# Designing a nanobody against ribosomal protein bL17

The target was the large ribosomal subunit protein bL17 from Mycoplasma pneumoniae.

Target sequence: MSYINKPGKTSAWRVMTVRQQVSAVLAYGKIETTLKKAKNTQKRLDKLITLAKVDNFNNRRQVKKWLLNTNLFDVDQLMDHLFSKVAPKYEKTPGGYSRVLKLGPRRGDATEMAILQLTDAKYK

Starting nanobody, numbered sequentially along the chain: QLQLVESGGGLVQAGGSLRLSCTASGSTDAMGWFRQGPGKEREFVAYINLILDITYYADSVKGRFTISRDNAKNTLYLQMNSLKSEDTAVYYCAAVVVGRVPIQVWGKGTRVTVSS

The two are predicted to dock like this:
Amino acid sequence: MSYINKPGKTSAWRVMTVRQQVSAVLAYGKIETTLKKAKNTQKRLDKLITLAKVDNFNNRRQVKKWLLNTNLFDVDQLMDHLFSKVAPKYEKTPGGYSRVLKLGPRRGDATEMAILQLTDAKYK
Amino acid sequence: QLQLVESGGGLVQAGGSLRLSCTASGSTDAMGWFRQGPGKEREFVAYINLILDITYYADSVKGRFTISRDNAKNTLYLQMNSLKSEDTAVYYCAAVVVGRVPIQVWGKGTRVTVSS
Repeated sequence: MSYINKPGKTSAWRVMTVRQQVSAVLAYGKIETTLKKAKNTQKRLDKLITLAKVDNFNNRRQVKKWLLNTNLFDVDQLMDHLFSKVAPKYEKTPGGYSRVLKLGPRRGDATEMAILQLTDAKYK
Repeated sequence: QLQLVESGGGLVQAGGSLRLSCTASGSTDAMGWFRQGPGKEREFVAYINLILDITYYADSVKGRFTISRDNAKNTLYLQMNSLKSEDTAVYYCAAVVVGRVPIQVWGKGTRVTVSS
């Protein structure tokens, strides 16, 4: 397994991780993960919310590629939740729909941990 | 250990109303209601996200059911109006606590029977 995790089979695992994490943040409002994963997932999460601001077939198709079932919602419910509830909260926000809150290193390997959470669009 | 206690189920006539309650023993990040009718799989009913203050409803209950929360009492409510026989089910409260892995906790359920 490559530490840079860009080509081949490792890229598929990274994509699956991002899919799991964006789905969880959209369903639950936040996740706890490593700082590196939080920042990577945040990039995709922001793109999905931007797409979801315009509800049309093409945008739904593009967003659906990234979503997975969660315990709370299946993919179709999560899609509807995103387009009808989450994205409208950010209608007047041009970008930056989430924040990464550092938690410090975990025990064992000292990996930096973080919370990735959605923000209120009206937050100052 | 987070625990959820539902109450408020019972027998009600079609067209009637009922309010379910669910008290959580600790902090939650999201809460919701699911139900399982006779011979059916458990299905989503309503959801509240406590971070974004978002509510979301299954199409089958939209306009008839209202989810709400009393944060001081750590209690989730489901106001069910215009009840139909199809609403007959065991209603389960669910809560999510998000850590490294989201943990979903279920109540034991409360039975609602809608008679015609």

All structures and outcomes described here were computed from models of the interface, not measured.

## The contact with target F73 and D80

Relative to the starting design, the first parent, Y56V probably made the nanobody a poorer predicted binder. Binder Y56 had rested against target F73, D80, H81 and K85 and formed a hydrogen bond with D80. Valine reached only F73, and binder Y47 also lost its hydrogen bond to the backbone of target A27. The site seemed to suit a long aromatic side chain with a polar tip, and Y56 was kept.

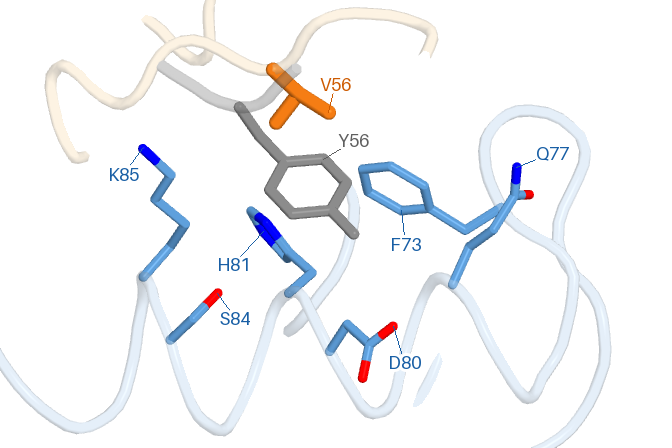
Y56V beside target F73, D80, H81 and K85, with the old side chain in gray, the new one in orange and target residues in blue. Each close-up shows one of several predicted models, with close polar atoms joined by dashes; some don't hold up in repeat predictions, and the text doesn't count them.

## The patches at target L118 and K30

When it came to L52F/V98Y, predicted binding got far worse. Binder L52 had touched target L118 and made a backbone hydrogen bond to target K89, while binder V98 had lain against target Y28, K30 and I31. The mutant could not be placed reliably on the target. One of the larger rings may not have fitted, but this pair alone could not show which, and neither change was kept.

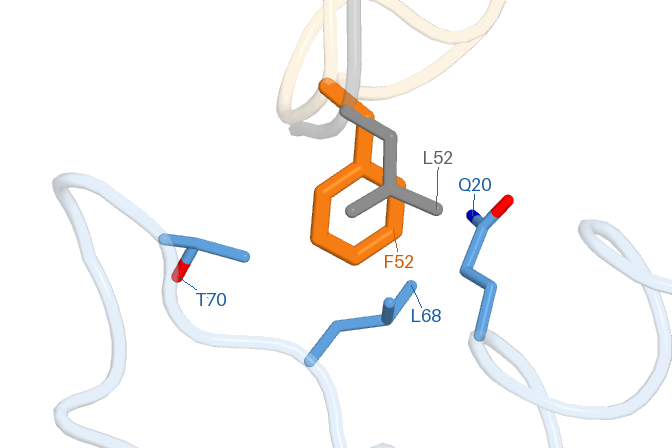
L52F with the parent laid onto the mutant's pose, near target Q20, L68 and T70.

## The loop at target N71

With Q104A in place, the binder was predicted to outperform the parent. Both glutamine and alanine touched target N71, and binder A30 gained a contact with target Y28. The long polar side chain was apparently unnecessary here, perhaps because an amide is costly to pull out of water. This mutant became the parent.

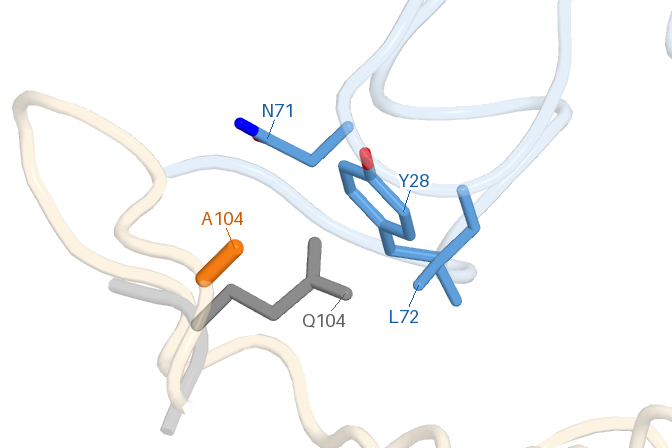
Q104A near target Y28, N71 and L72.

## The surfaces at target H81 and M113

Compared with that parent, I54Y/R100Y made a poorer binder in the prediction. Binder Y54 kept isoleucine's contacts with target V86 and K89, but traded K85 for packing and a hydrogen bond with H81. Binder Y100 stayed on target M113, exchanged E32 for T33, and removed a positive charge from beside target R106.

Despite these changes and new polar contacts with target K124, binder Y56 lost its hydrogen bond to target D80, and binder Y47 and A30 came away from target H81 and Y28, respectively. Those losses may have outweighed the gains. Neither change could be blamed alone, and both were dropped.

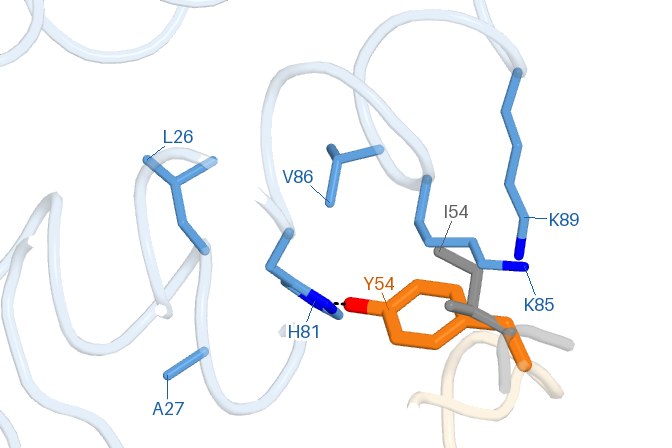
I54Y among target A27, H81, K85, V86 and K89.

## The edge near target D120

As for I51Y/A104I, modelled binding got better. Binder I51 had touched target K30, whereas tyrosine reached target D120 and formed a hydrogen bond with target R99. Binder I104 met target N71 as alanine had, with more nonpolar surface to offer. Binder D53 also gained a contact with target K122. Either change could have supplied the benefit, and both passed into the new parent.

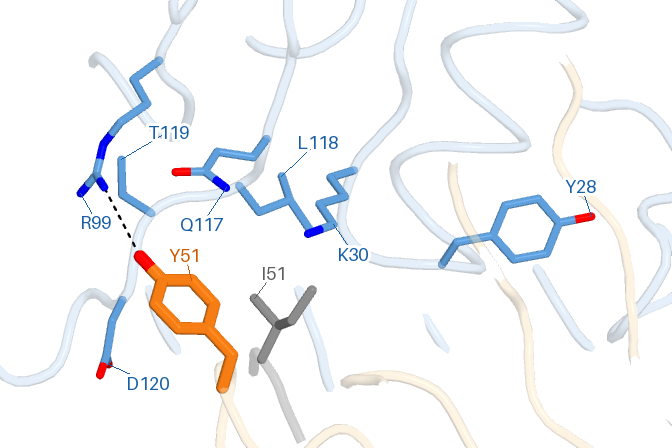
I51Y near target K30, R99, Q117 and D120.

With Y51T in place, the binder roughly matched the parent in predicted binding. Threonine only grazed target D120 and made no bond to target R99. Binder D53 lost its salt bridge with target K122, while binder I104 gained a contact with target L72. The tyrosine's contacts thus seemed dispensable, hinting that I104 had mattered in the preceding pair. The parent kept Y51.

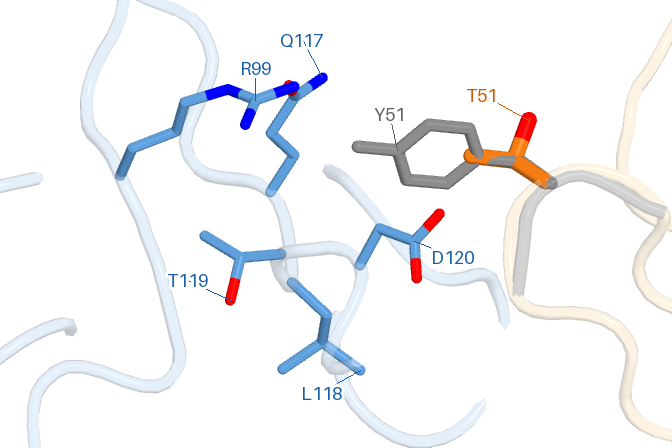
Y51T near target R99, Q117, T119 and D120.

## Around target Y28, N71 and L72

Relative to the parent, V98Y alone gave an about equivalent predicted binder. Valine had touched target K30 and I31, while tyrosine lay against target Y28 and K30 and formed a hydrogen bond to the Y28 backbone. Losses elsewhere, including the contact of binder V96 with target L72, may have offset that gain, and V98 stayed. This tolerance cast suspicion on L52F in the earlier double mutant, although the parent had since changed.

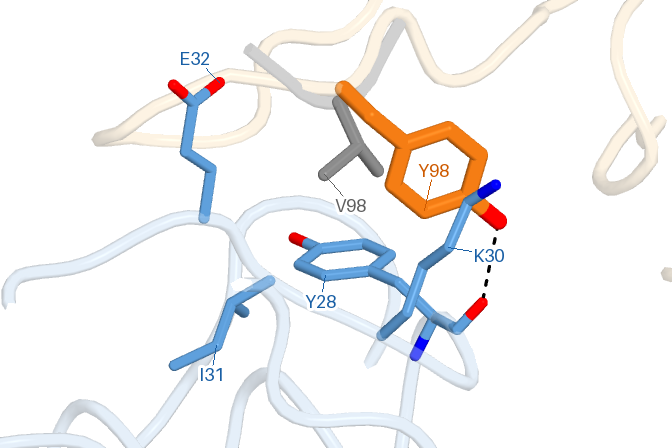
V98Y beside target Y28, K30, I31 and E32.

In the case of V96M, computed binding got worse. Methionine touched the same target residues as valine, Y28 and L72, so its extra length found no new partner. Salt bridges were both gained and lost elsewhere, and binder N49 lost its hydrogen bond to the backbone of target Y28. The longer side chain may have nudged the surfaces out of register, and valine was retained.

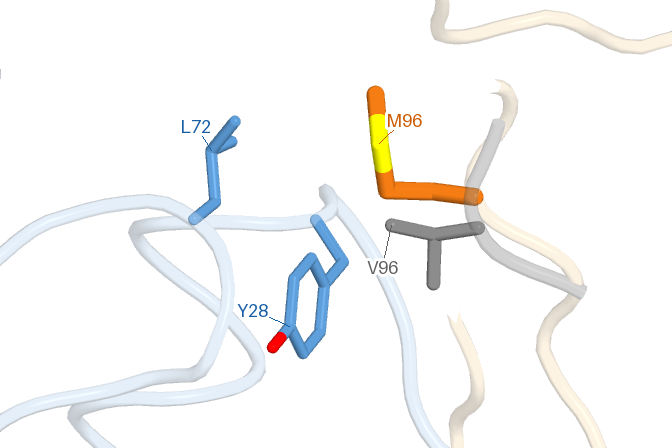
V96M beside target Y28 and L72.

Carrying I104Q, the binder was predicted to underperform the parent by a wide margin. Glutamine kept the contact with target N71 and even added a hydrogen bond to its backbone. Elsewhere, binder L52 lost its backbone bond to target K89, and binder Y51 shifted from target D120 to G29 and Q117. Together with Q104A, this suggested that a nonpolar side chain at 104 was worth more than an extra hydrogen bond. I104 stayed.

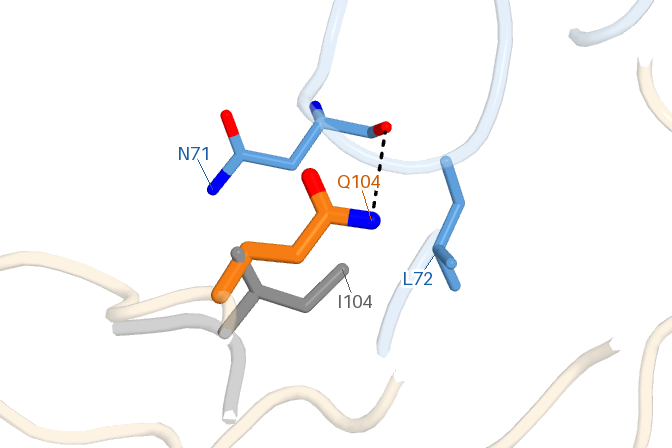
I104Q beside target N71 and L72.

Set against the parent, N49S made the nanobody a far poorer predicted binder. Asparagine had formed a hydrogen bond with the backbone of target Y28, a residue the shorter serine scarcely reached. Binder Y47 also left target H81, and binder T55 lost its backbone bond to target K85. N49 was kept, and its reach appeared to help position the neighbouring parts of the interface.

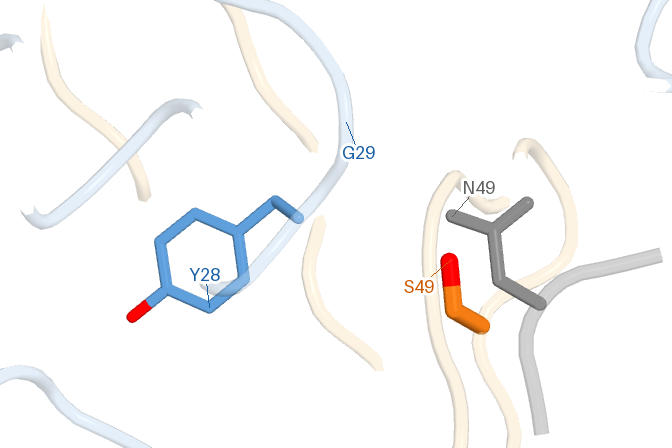
N49S beside target Y28 and G29.

## The helix at target K85

When it came to T55E, binding was expected to get worse. Threonine and glutamate made the same backbone hydrogen bond to target K85, and the new negative charge formed no salt bridge with that lysine. Contacts shifted elsewhere, with binder V96 leaving target L72, but the local ones did not explain the result. T55 was retained.

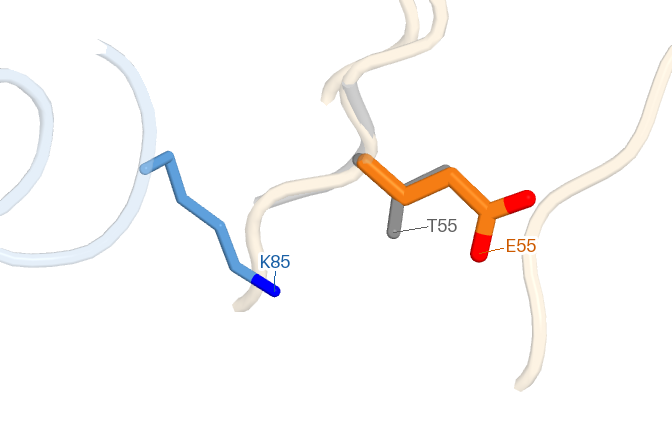
T55E beside target K85.

## Along target Y28 to E32

With A30V in place, the binder outperformed the parent in the prediction. Both alanine and valine touched target Y28, and the two extra methyl groups plausibly covered the tyrosine more fully. The gain came even though binder D53 lost its salt bridge with target K122 and binder V98 lost contact with target I31. This mutant became the parent.

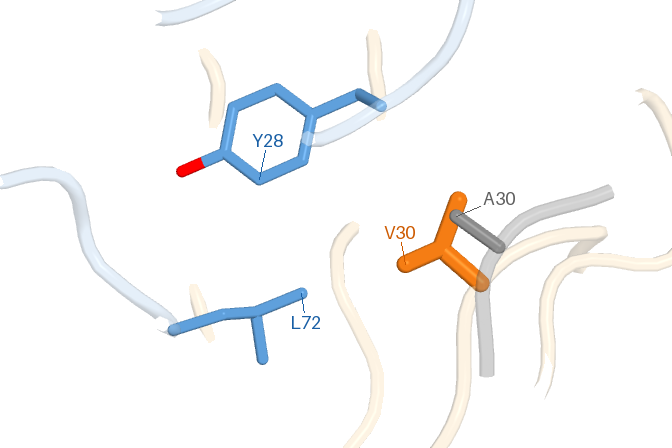
A30V near target Y28 and L72.

Relative to this parent, Y51F made a slightly better predicted binder. By now binder Y51 lay against target G29 and Q117, with a hydrogen bond to the backbone of target L118. Phenylalanine kept both packing contacts without that bond, so the hydroxyl may have earned too little to repay its removal from water. F51 was carried forward.

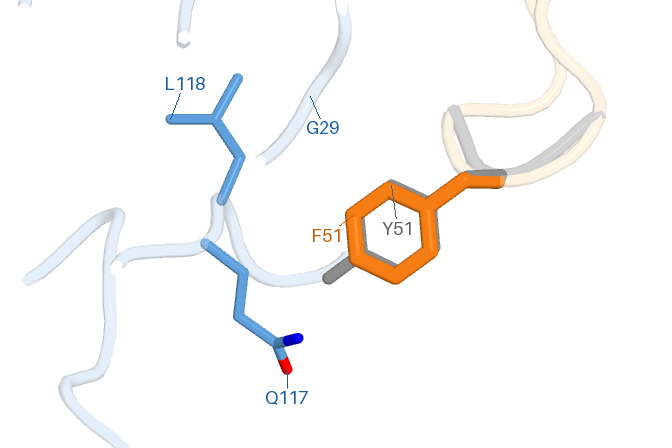
Y51F beside target G29, Q117 and L118.

As for V98F, modelled binding got worse. Valine had touched target Y28 and K30, whereas phenylalanine lay on K30, I31 and E32. Binder V30 lost its contact with target Y28 as well, and binder R100 came off target E32 and M113. Unlike the tyrosine tried earlier, this ring had no hydroxyl to offer the Y28 backbone, and it may simply have displaced its neighbours. The change was dropped.

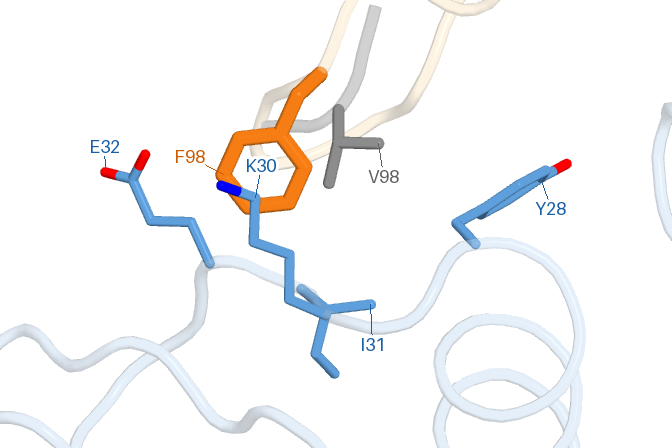
V98F beside target Y28, K30, I31 and E32.

## The whole interface

The best design overall was A30V/I51F/Q104I. It was predicted to bind far better than the starting nanobody, and its interface was modelled with confidence.

Final sequence: QLQLVESGGGLVQAGGSLRLSCTASGSTDVMGWFRQGPGKEREFVAYINLFLDITYYADSVKGRFTISRDNAKNTLYLQMNSLKSEDTAVYYCAAVVVGRVPIIVWGKGTRVTVSS

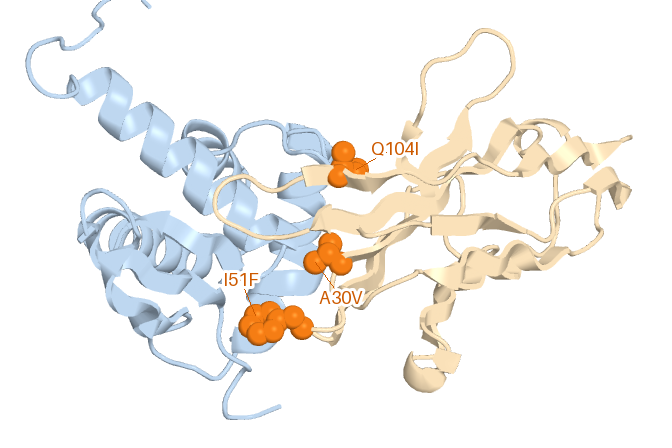
The final complex, with the target in pale blue, the binder in pale orange and the side chains changed from the start as orange spheres.

The predictions favored a binder that surrounded target Y28 with compact nonpolar side chains, namely V30, V96, V98 and P102, while binder N49 bonded to its backbone. On the neighbouring loop and helix, they favored an aromatic surface: binder F34, F44, Y47 and Y56 together covered target L72, F73 and H81, with Y56 also bonding to target D80. Of those four, only Y56 was varied. Binder I54 lay along the helix, flanked by backbone hydrogen bonds from binder L52 and T55 to target K89 and K85.

At binder position 104, beside target N71, the predictions preferred a nonpolar side chain to glutamine. Position 51 was more permissive, with a slight preference for phenylalanine over tyrosine. The changes to avoid were serine at 49, glutamate at 55, methionine at 96, phenylalanine at 98 and probably valine at 56, along with the pairs L52F/V98Y and I54Y/R100Y. Overall, the predictions favored modest additions of nonpolar surface that left the central hydrogen bonds intact, and an extra polar contact was no guarantee of a gain.